The binder covers a patch on a cupin type-2 domain-containing protein where several strands, neighboring loops and a short helix meet. The surface mixes nonpolar side chains with polar and charged ones.

Target sequence: METVELHPKGWGYEKWIVNTDEYCGKLLFFEEGKRCSWHYHKLKDETFYLQSGKMLLYYGDSDDLNLAKDRILEPGDKFHIYRGLRHQMVAVEPSELFEFSTQHFEDDSYRVIKGD

Starting minibinder, 94 residues: MTEEERERERRRRVARRFYAILAKELPGDPEAMARLAKEGLAEVRARIDVPETPPPGPADFDDPDVFERFLAGWTPVQIFRFMNAVMTLAAAEQ

In silico complex, binder last:
């Protein structure tokens, strides 16, 4: 039986469900009002799926968060985070977000602005 | 309790949490808190329409409920856009 890795974060936690050289799946839980960093990946291609809660998603092709577009995610919504796309999630309420992606690498997160 | 009472209590809880975070980031500095609130409000208004409310001044930050009153009439999404703008500005000063 395999064990799910739990990774505490300042905004909640990540459960790392699977990470192979072909695909990766994570469950991200955000506490109300918490936010992750404004960041991007060079290797990972990913899609978010909101299972529960409500999230404000900022995204854009530049490091400048003031130029970012935004979108509200509600349960059942998905959003494609392509390689290089800067993004940040802010939880309007406690939220469960699934991440489906290509392989995750620890050195593939390029943080521009720190989160919680 | 009614739905209105539940939503008001949630808004108060969110406002108090935001105040606590900001006060921790800027301990004993109500002038800085007021400045960042004013700058964050300007940033939000550049993007979306929000209720016309003058920004709080330094003296208002003696009250942990300052944001519940300042943001009265804002939707939850508007509130969290404001909070994110202020916290982003606070982080950039470091």
């Amino acid at each position: 039986m395999e064990t799910v890795e739990l990774h505490p974060k300042g905004w909640g936690y990540e459960k790392w469900i699977v990470n192979t050289d072909e695909y990766c799946g994570k469950l991200l839980f955000f506490e109300e009002g918490k936010r992750c960093s404004w960041h991007y990946h060079k290797l990972k291609d990913e899609t978010f799926y909101l299972q529960s809660g409500k999230m404000l998603l900022y995204y854009g092709d530049s490091d400048d968060l003031n130029l970012a577009k935004d979108r509200i995610l509600e349960p059942g919504d998905k959003f494609h985070i392509y390689r290089g796309l800067r993004h940040q999630m802010v939880a309007v309420e406690p939220s469960e977000l699934f991440e489906f992606s290509t392989q995750h690498f620890e050195d593939d997160s390029y943080r521009v602005i720190k989160g919680d | 309790m009614t739905e209105e009472e539940r939503e008001r209590e949630r808004r108060r809880r969110v406002a108090r949490r935001f105040y606590a975070i900001l006060a921790k980031e800027l301990p004993g500095d109500p002038e800085a808190m007021a400045r960042l609130a004013k700058e964050g409000l300007a940033e939000v208004r550049a993007r979306i329409d929000v209720p016309e409310t003058p920004p709080p001044g330094p003296a208002d930050f003696d009250d942990p409920d300052v944001f519940e009153r300042f943001l009265a009439g804002w939707t939850p999404v508007q509130i969290f856009r404001f909070m994110n703008a202020v916290m982003t500005l606070a982080a950039a000063e470091q």

At the outset, binder helix 5 lies against the target's Leu56, Ile72, Val90 and Val92, helix 1 offers arginines to target Glu32, and helix 2 reaches toward target Asn66.

All structures and effects described here are computed, with each outcome reflecting how a prediction rates the interface rather than any measurement. Every substitution is in the binder, and each variant is compared with the parent sequence, the best design up to that point.

## Variant 1: positions 43 and 80

Changing glutamate 43 to histidine and phenylalanine 80 to leucine is favored by the calculation. In helix 2, Glu43 only grazes target Asn66, whereas histidine rests against it. In helix 5, Phe80 contacts target Gly33 and Val92, while leucine settles on Val90 and Val92, plausibly a neater nonpolar fit. Either could account for the gain, which comes despite binder Arg47 losing its salt bridge to target Asp70. Both are carried forward.

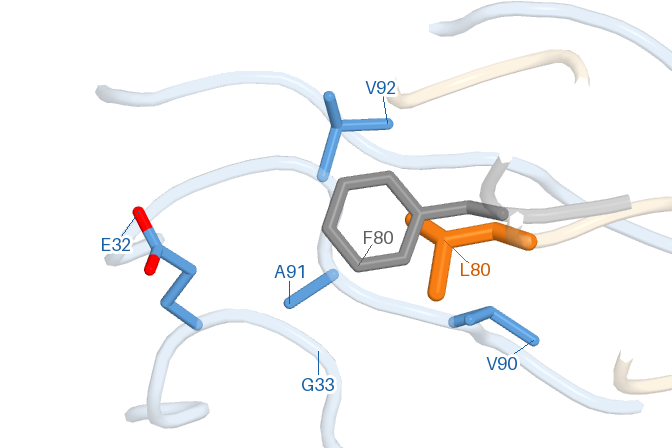
Phenylalanine 80 to leucine, with the old side chain gray, the new one orange, and target residues including Val90 and Val92 blue. The close-ups each come from a single predicted structure, whose polar contacts are dashed; the description keeps to bonds found in a majority of the models.

## Variant 2: positions 21 and 81

With isoleucine 21 to valine and arginine 81 to glutamate, the design ranks far worse, and the model cannot place it reliably. Ile21 hardly reaches target Asp116, but Arg81 lies against target Leu56 and forms a salt bridge with Asp70. Glutamate would face that aspartate with a like charge, making it the likelier cause.

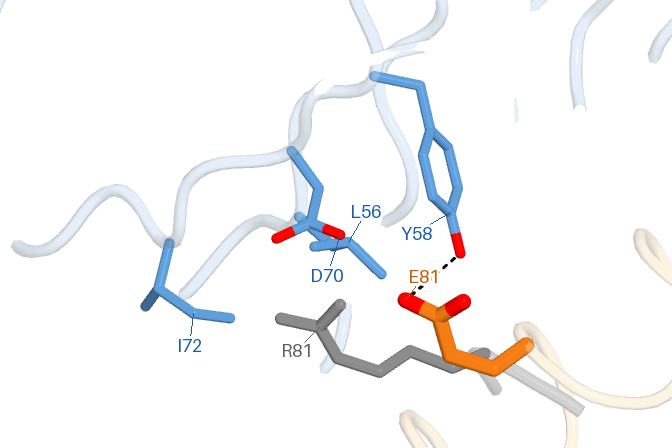
Arginine 81 to glutamate, near target Leu56, Tyr58, Asp70 and Ile72.

## Variant 3: positions 13 and 91

Arginine 13 to glutamine, paired with alanine 91 to serine, scores far below the parent sequence. Arg13 in helix 1 forms a salt bridge with target Glu32, which neutral glutamine merely brushes. Position 91 stays in marginal contact with target Ile113, so the lost charge pair is the more evident explanation.

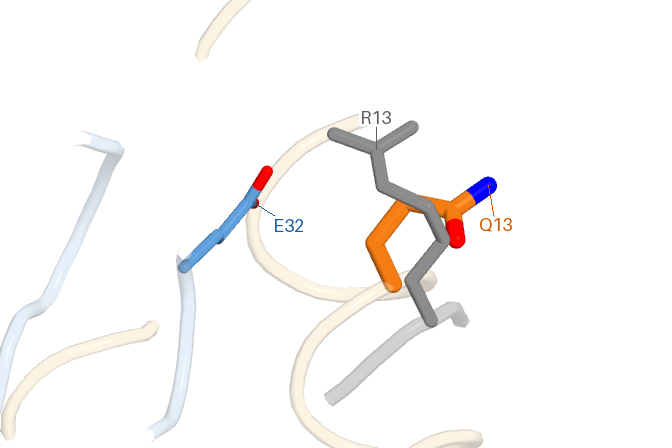
Arginine 13 to glutamine, beside target Glu32.

## Variant 4: positions 8 and 27

The calculation strongly favors arginine 8 to glutamate together with proline 27 to glycine. Neither position, in helix 1 and a loop respectively, keeps a steady hold on the target before or after, so contacts do not explain the result. An indirect effect of charge or loop flexibility is possible. Both substitutions join the parent sequence.

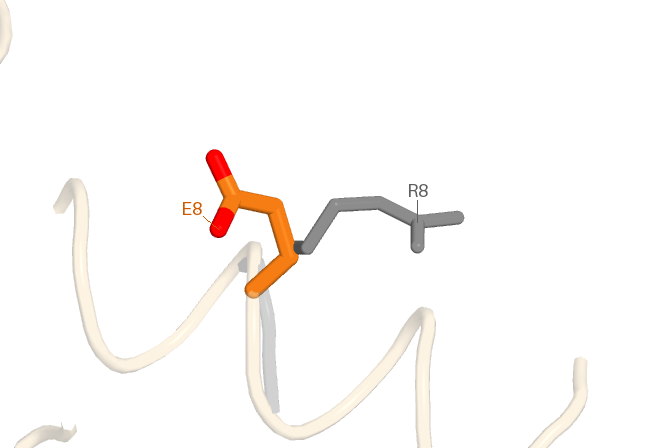
Arginine 8 to glutamate, with no target residue near enough to draw.

## Variant 5: positions 25 and 80

Substituting glutamate 25 to phenylalanine and leucine 80 to alanine ranks far worse. The salt bridge from Glu25 in helix 1 to target Lys114 disappears, and phenylalanine finds no lasting partner. Alanine is too short to cover target Val90 and Val92 as leucine does. Both losses may contribute.

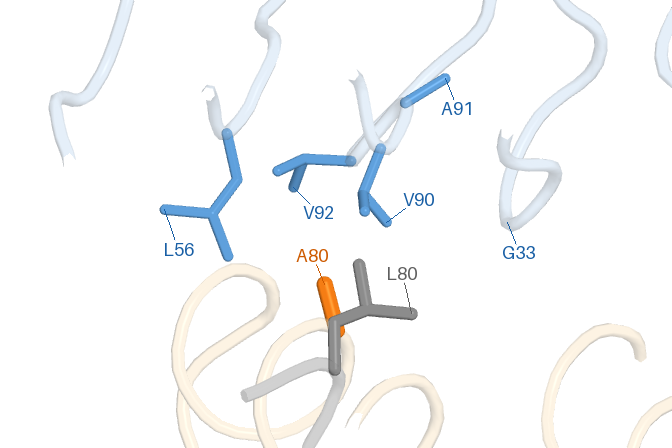
Leucine 80 to alanine, near target Leu56, Val90 and Val92.

## Variant 6: positions 80 and 81

Leucine 80 to phenylalanine with arginine 81 to alanine is strongly disfavored, leaving no dependable placement. Phenylalanine is accommodated in the starting design, so suspicion falls mainly on alanine, which can neither pair with target Asp70 nor supply arginine's long stem to Leu56.

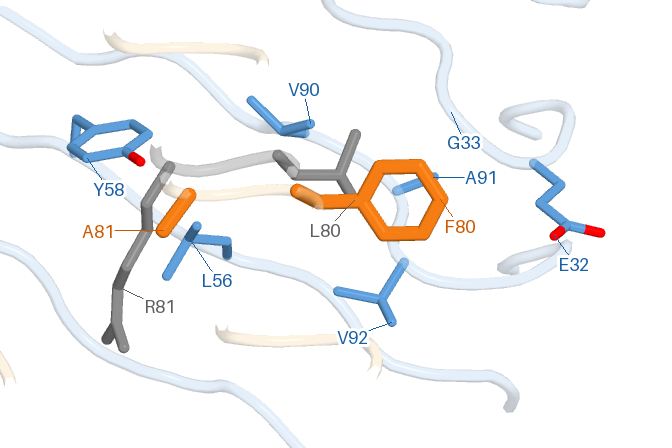
Leucine 80 to phenylalanine and arginine 81 to alanine, near target Leu56, Tyr58, Val90 and Val92.

## Variant 7: positions 43 and 47

A variant carrying histidine 43 to valine and arginine 47 to proline scores far below the parent sequence. Valine preserves the packing on target Asn66, while position 47 gives up only a faint contact there. Proline lacks the backbone NH a helix uses and may distort helix 2. Binder Arg81 also slips off target Leu56.

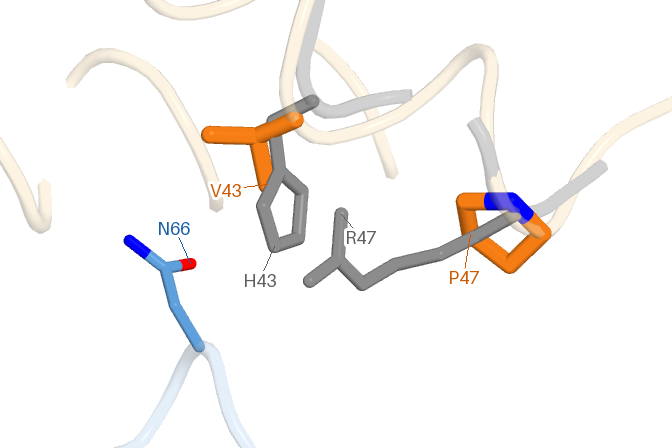
Histidine 43 to valine and arginine 47 to proline, by target Asn66.

## Variant 8: positions 10 and 81

Combining arginine 10 to asparagine with arginine 81 to alanine ranks far worse, and the binder's position becomes uncertain. Arg10 in helix 1 leans on target Glu32 and Val92 and pairs with the glutamate's charge. Short, neutral asparagine cannot form that salt bridge, but Arg81's link to target Asp70 goes too, so the effects cannot be separated.

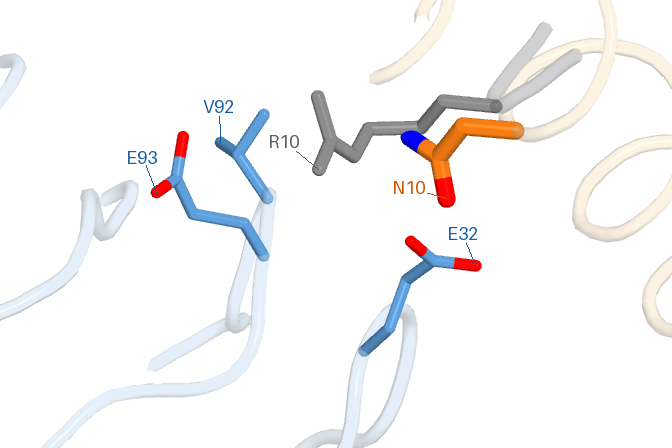
Arginine 10 to asparagine, overlaid on the parent's pose, near target Glu32, Val92 and Glu93.

## Variant 9: positions 87 and 91

Methionine 87 to glutamine plus alanine 91 to histidine is disfavored by the calculation. In helix 5, glutamine lies against target Arg35 as methionine does, histidine makes fuller contact with target Ile113, and binder Asn84 gains a hydrogen bond to target Tyr58. These contacts do not account for the decline, a reminder that touching more of the target need not help.

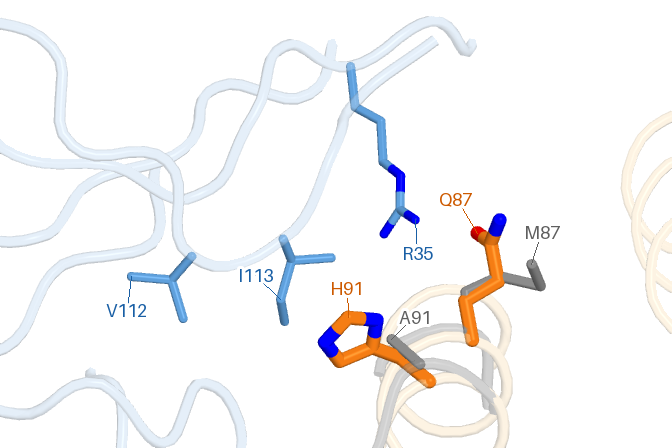
Methionine 87 to glutamine and alanine 91 to histidine, near target Arg35, Val112 and Ile113.

## Variant 10: positions 17 and 81

With arginine 17 to leucine and arginine 81 to isoleucine, the design scores far below the parent sequence and has no trustworthy pose. Arg17 in helix 1, though close to the like charge of target Lys34, hydrogen-bonds to the Gly33 backbone and pairs with Asp116. Nonpolar side chains can replace neither these bonds nor Arg81's salt bridge to target Asp70.

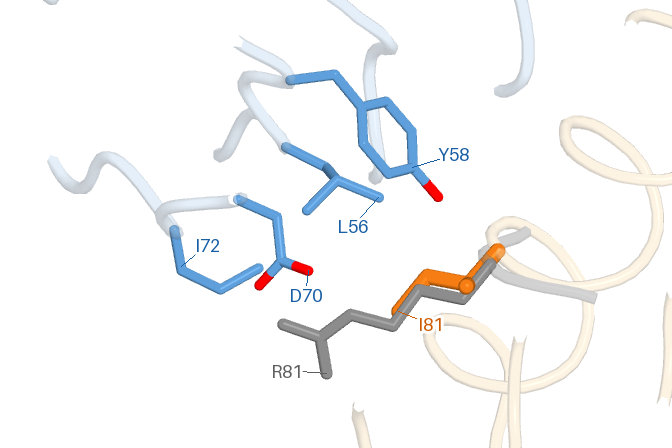
Arginine 81 to isoleucine, near target Leu56, Asp70 and Ile72.

## Variant 11: positions 81 and 88

The calculation strongly disfavors arginine 81 to glutamine alongside threonine 88 to serine, and finds no convincing arrangement. Glutamine is polar but offers no positive charge to target Asp70. Serine lacks a methyl group that may help Thr88 nestle against target Leu65 and Asn66.

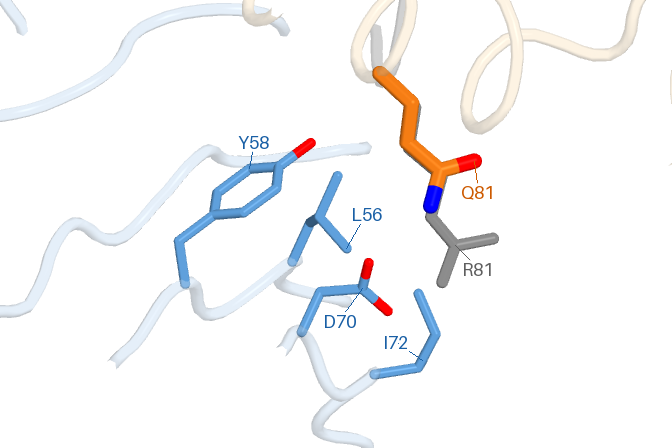
Arginine 81 to glutamine, with target Leu56, Tyr58 and Asp70.

## Variant 12: positions 77 and 84

Changing valine 77 to glutamate and asparagine 84 to histidine ranks far worse, with the docking left unresolved. Val77 sits on target Ile72 and Val92, a nonpolar spot poorly suited to a charge. Asn84 hydrogen-bonds to target Arg35 and Gln88 while resting on Tyr58, a geometry that a bulkier ring may not match.

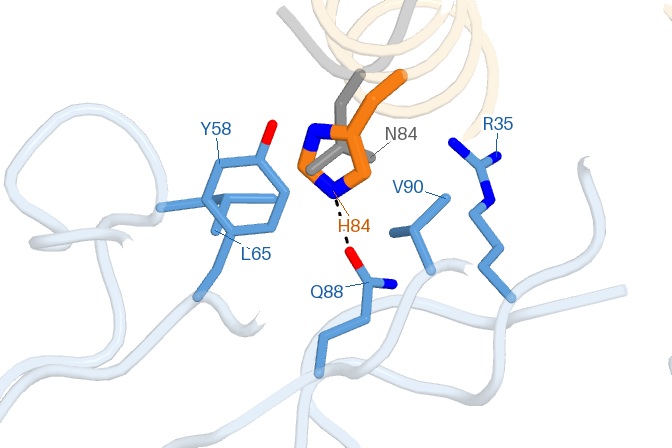
Asparagine 84 to histidine, among target Arg35, Tyr58 and Gln88.

## Variant 13: positions 10 and 85

Arginine 10 to methionine with alanine 85 to valine scores far below the parent sequence. Methionine loses the salt bridge to target Glu32 and only skims Val92 and Glu93. Position 85 remains peripheral to target Asn66, and binder His43 stops packing there. The charge at position 10 probably matters, though it is not tested alone.

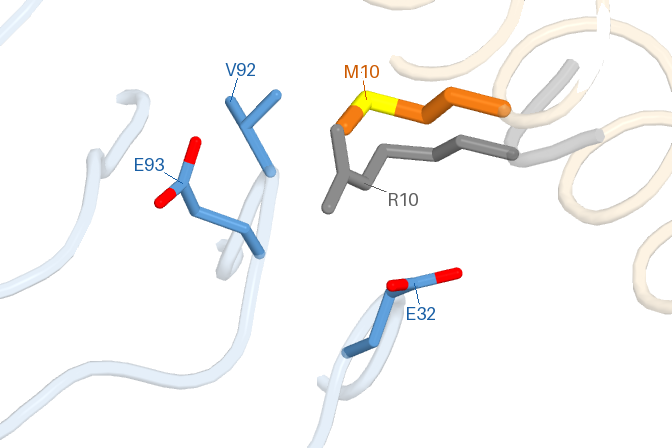
Arginine 10 to methionine, near target Glu32, Val92 and Glu93.

## Variant 14: positions 81 and 84

Together, arginine 81 to methionine and asparagine 84 to serine are strongly disfavored, and no reliable complex emerges. Methionine mimics arginine's stem but cannot pair with target Asp70. Serine may be too short to link target Arg35 and Gln88.

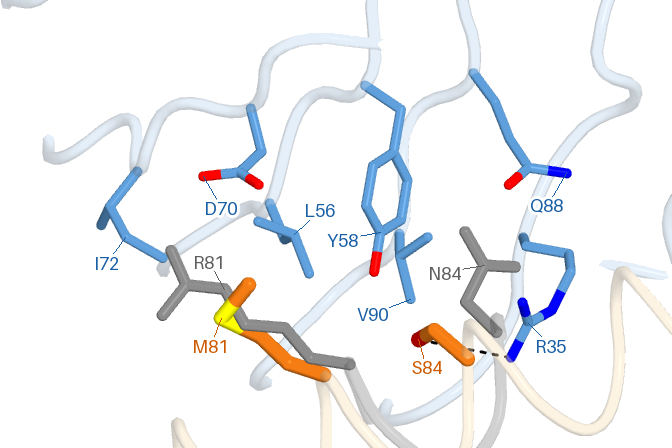
Arginine 81 to methionine and asparagine 84 to serine, near target Arg35, Leu56, Asp70 and Gln88.

## Variant 15: positions 47 and 77

The pairing of arginine 47 to glutamate and valine 77 to alanine ranks far worse, without a settled pose. Arg47 has little contact in the parent, though glutamate could be repelled by target Asp70, arginine's partner in the starting design. Alanine would cover less of target Ile72 and Val92.

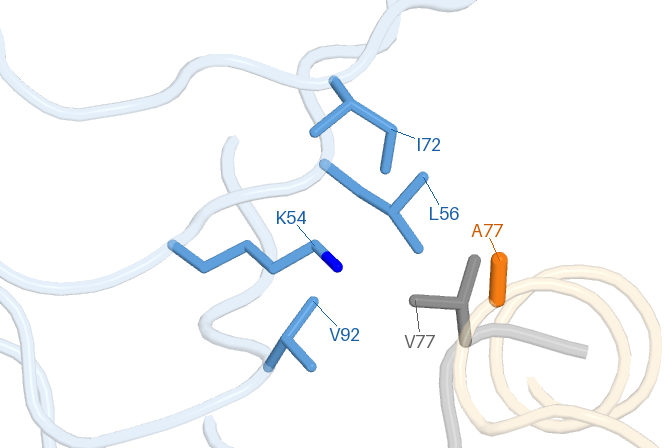
Valine 77 to alanine, overlaid on the parent's pose, near target Ile72 and Val92.

## Variant 16: positions 17 and 84

Arginine 17 to histidine plus asparagine 84 to alanine scores far below the parent sequence, and the placement is again uncertain. Shorter, mostly neutral histidine is a poor stand-in opposite target Asp116, while alanine's side chain cannot hydrogen-bond to target Arg35 or Gln88.

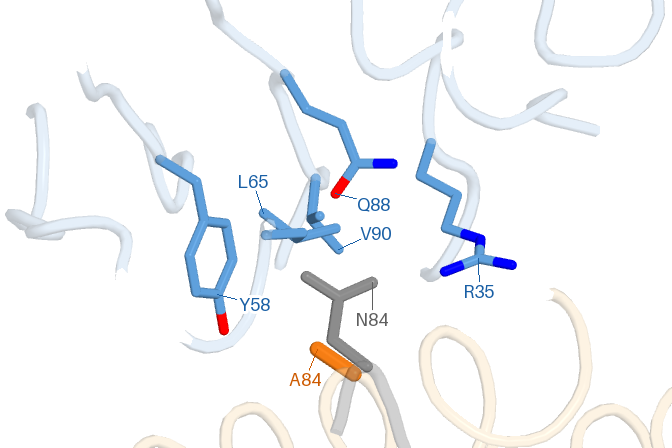
Asparagine 84 to alanine, overlaid on the parent's pose, near target Arg35, Tyr58 and Gln88.

## The resulting design

Variant 4 is the best overall, carrying Glu8, Gly27, His43 and Leu80. It ranks far better than the start and has a confidently predicted interface.

Final sequence: MTEEEREEERRRRVARRFYAILAKELGGDPEAMARLAKEGLAHVRARIDVPETPPPGPADFDDPDVFERFLAGWTPVQILRFMNAVMTLAAAEQ

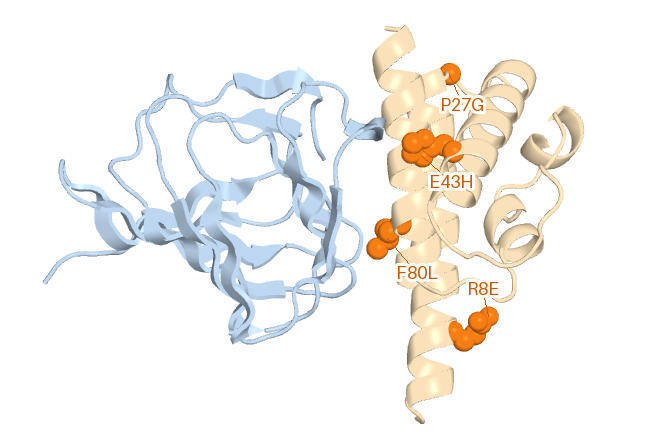
The final complex, with the target pale blue, the binder pale orange and side chains differing from the start as orange spheres.

## What this target wants

Since substitutions come in pairs, each position's role is an inference. The predictions favor a helix 5 with medium-sized nonpolar side chains, Val77 and Leu80, over the target's Ile72, Val90 and Val92. Beside them, binder Arg81 combines a long stem for target Leu56 with a charge for Asp70, and binder Asn84 offers a compact amide to target Arg35 and Gln88. Every variant replacing either ranks far worse.

Along helix 1, the predictions favor arginines at 10 and 13 for target Glu32, arginine at 17 for target Asp116, and glutamate at 25 for target Lys114. Binder His43 and Thr88 add packing around target Asn66. The changes to avoid, by these calculations, are neutralizing or reversing the paired charges, shrinking or charging the nonpolar contacts, altering Asn84, and putting proline into helix 2.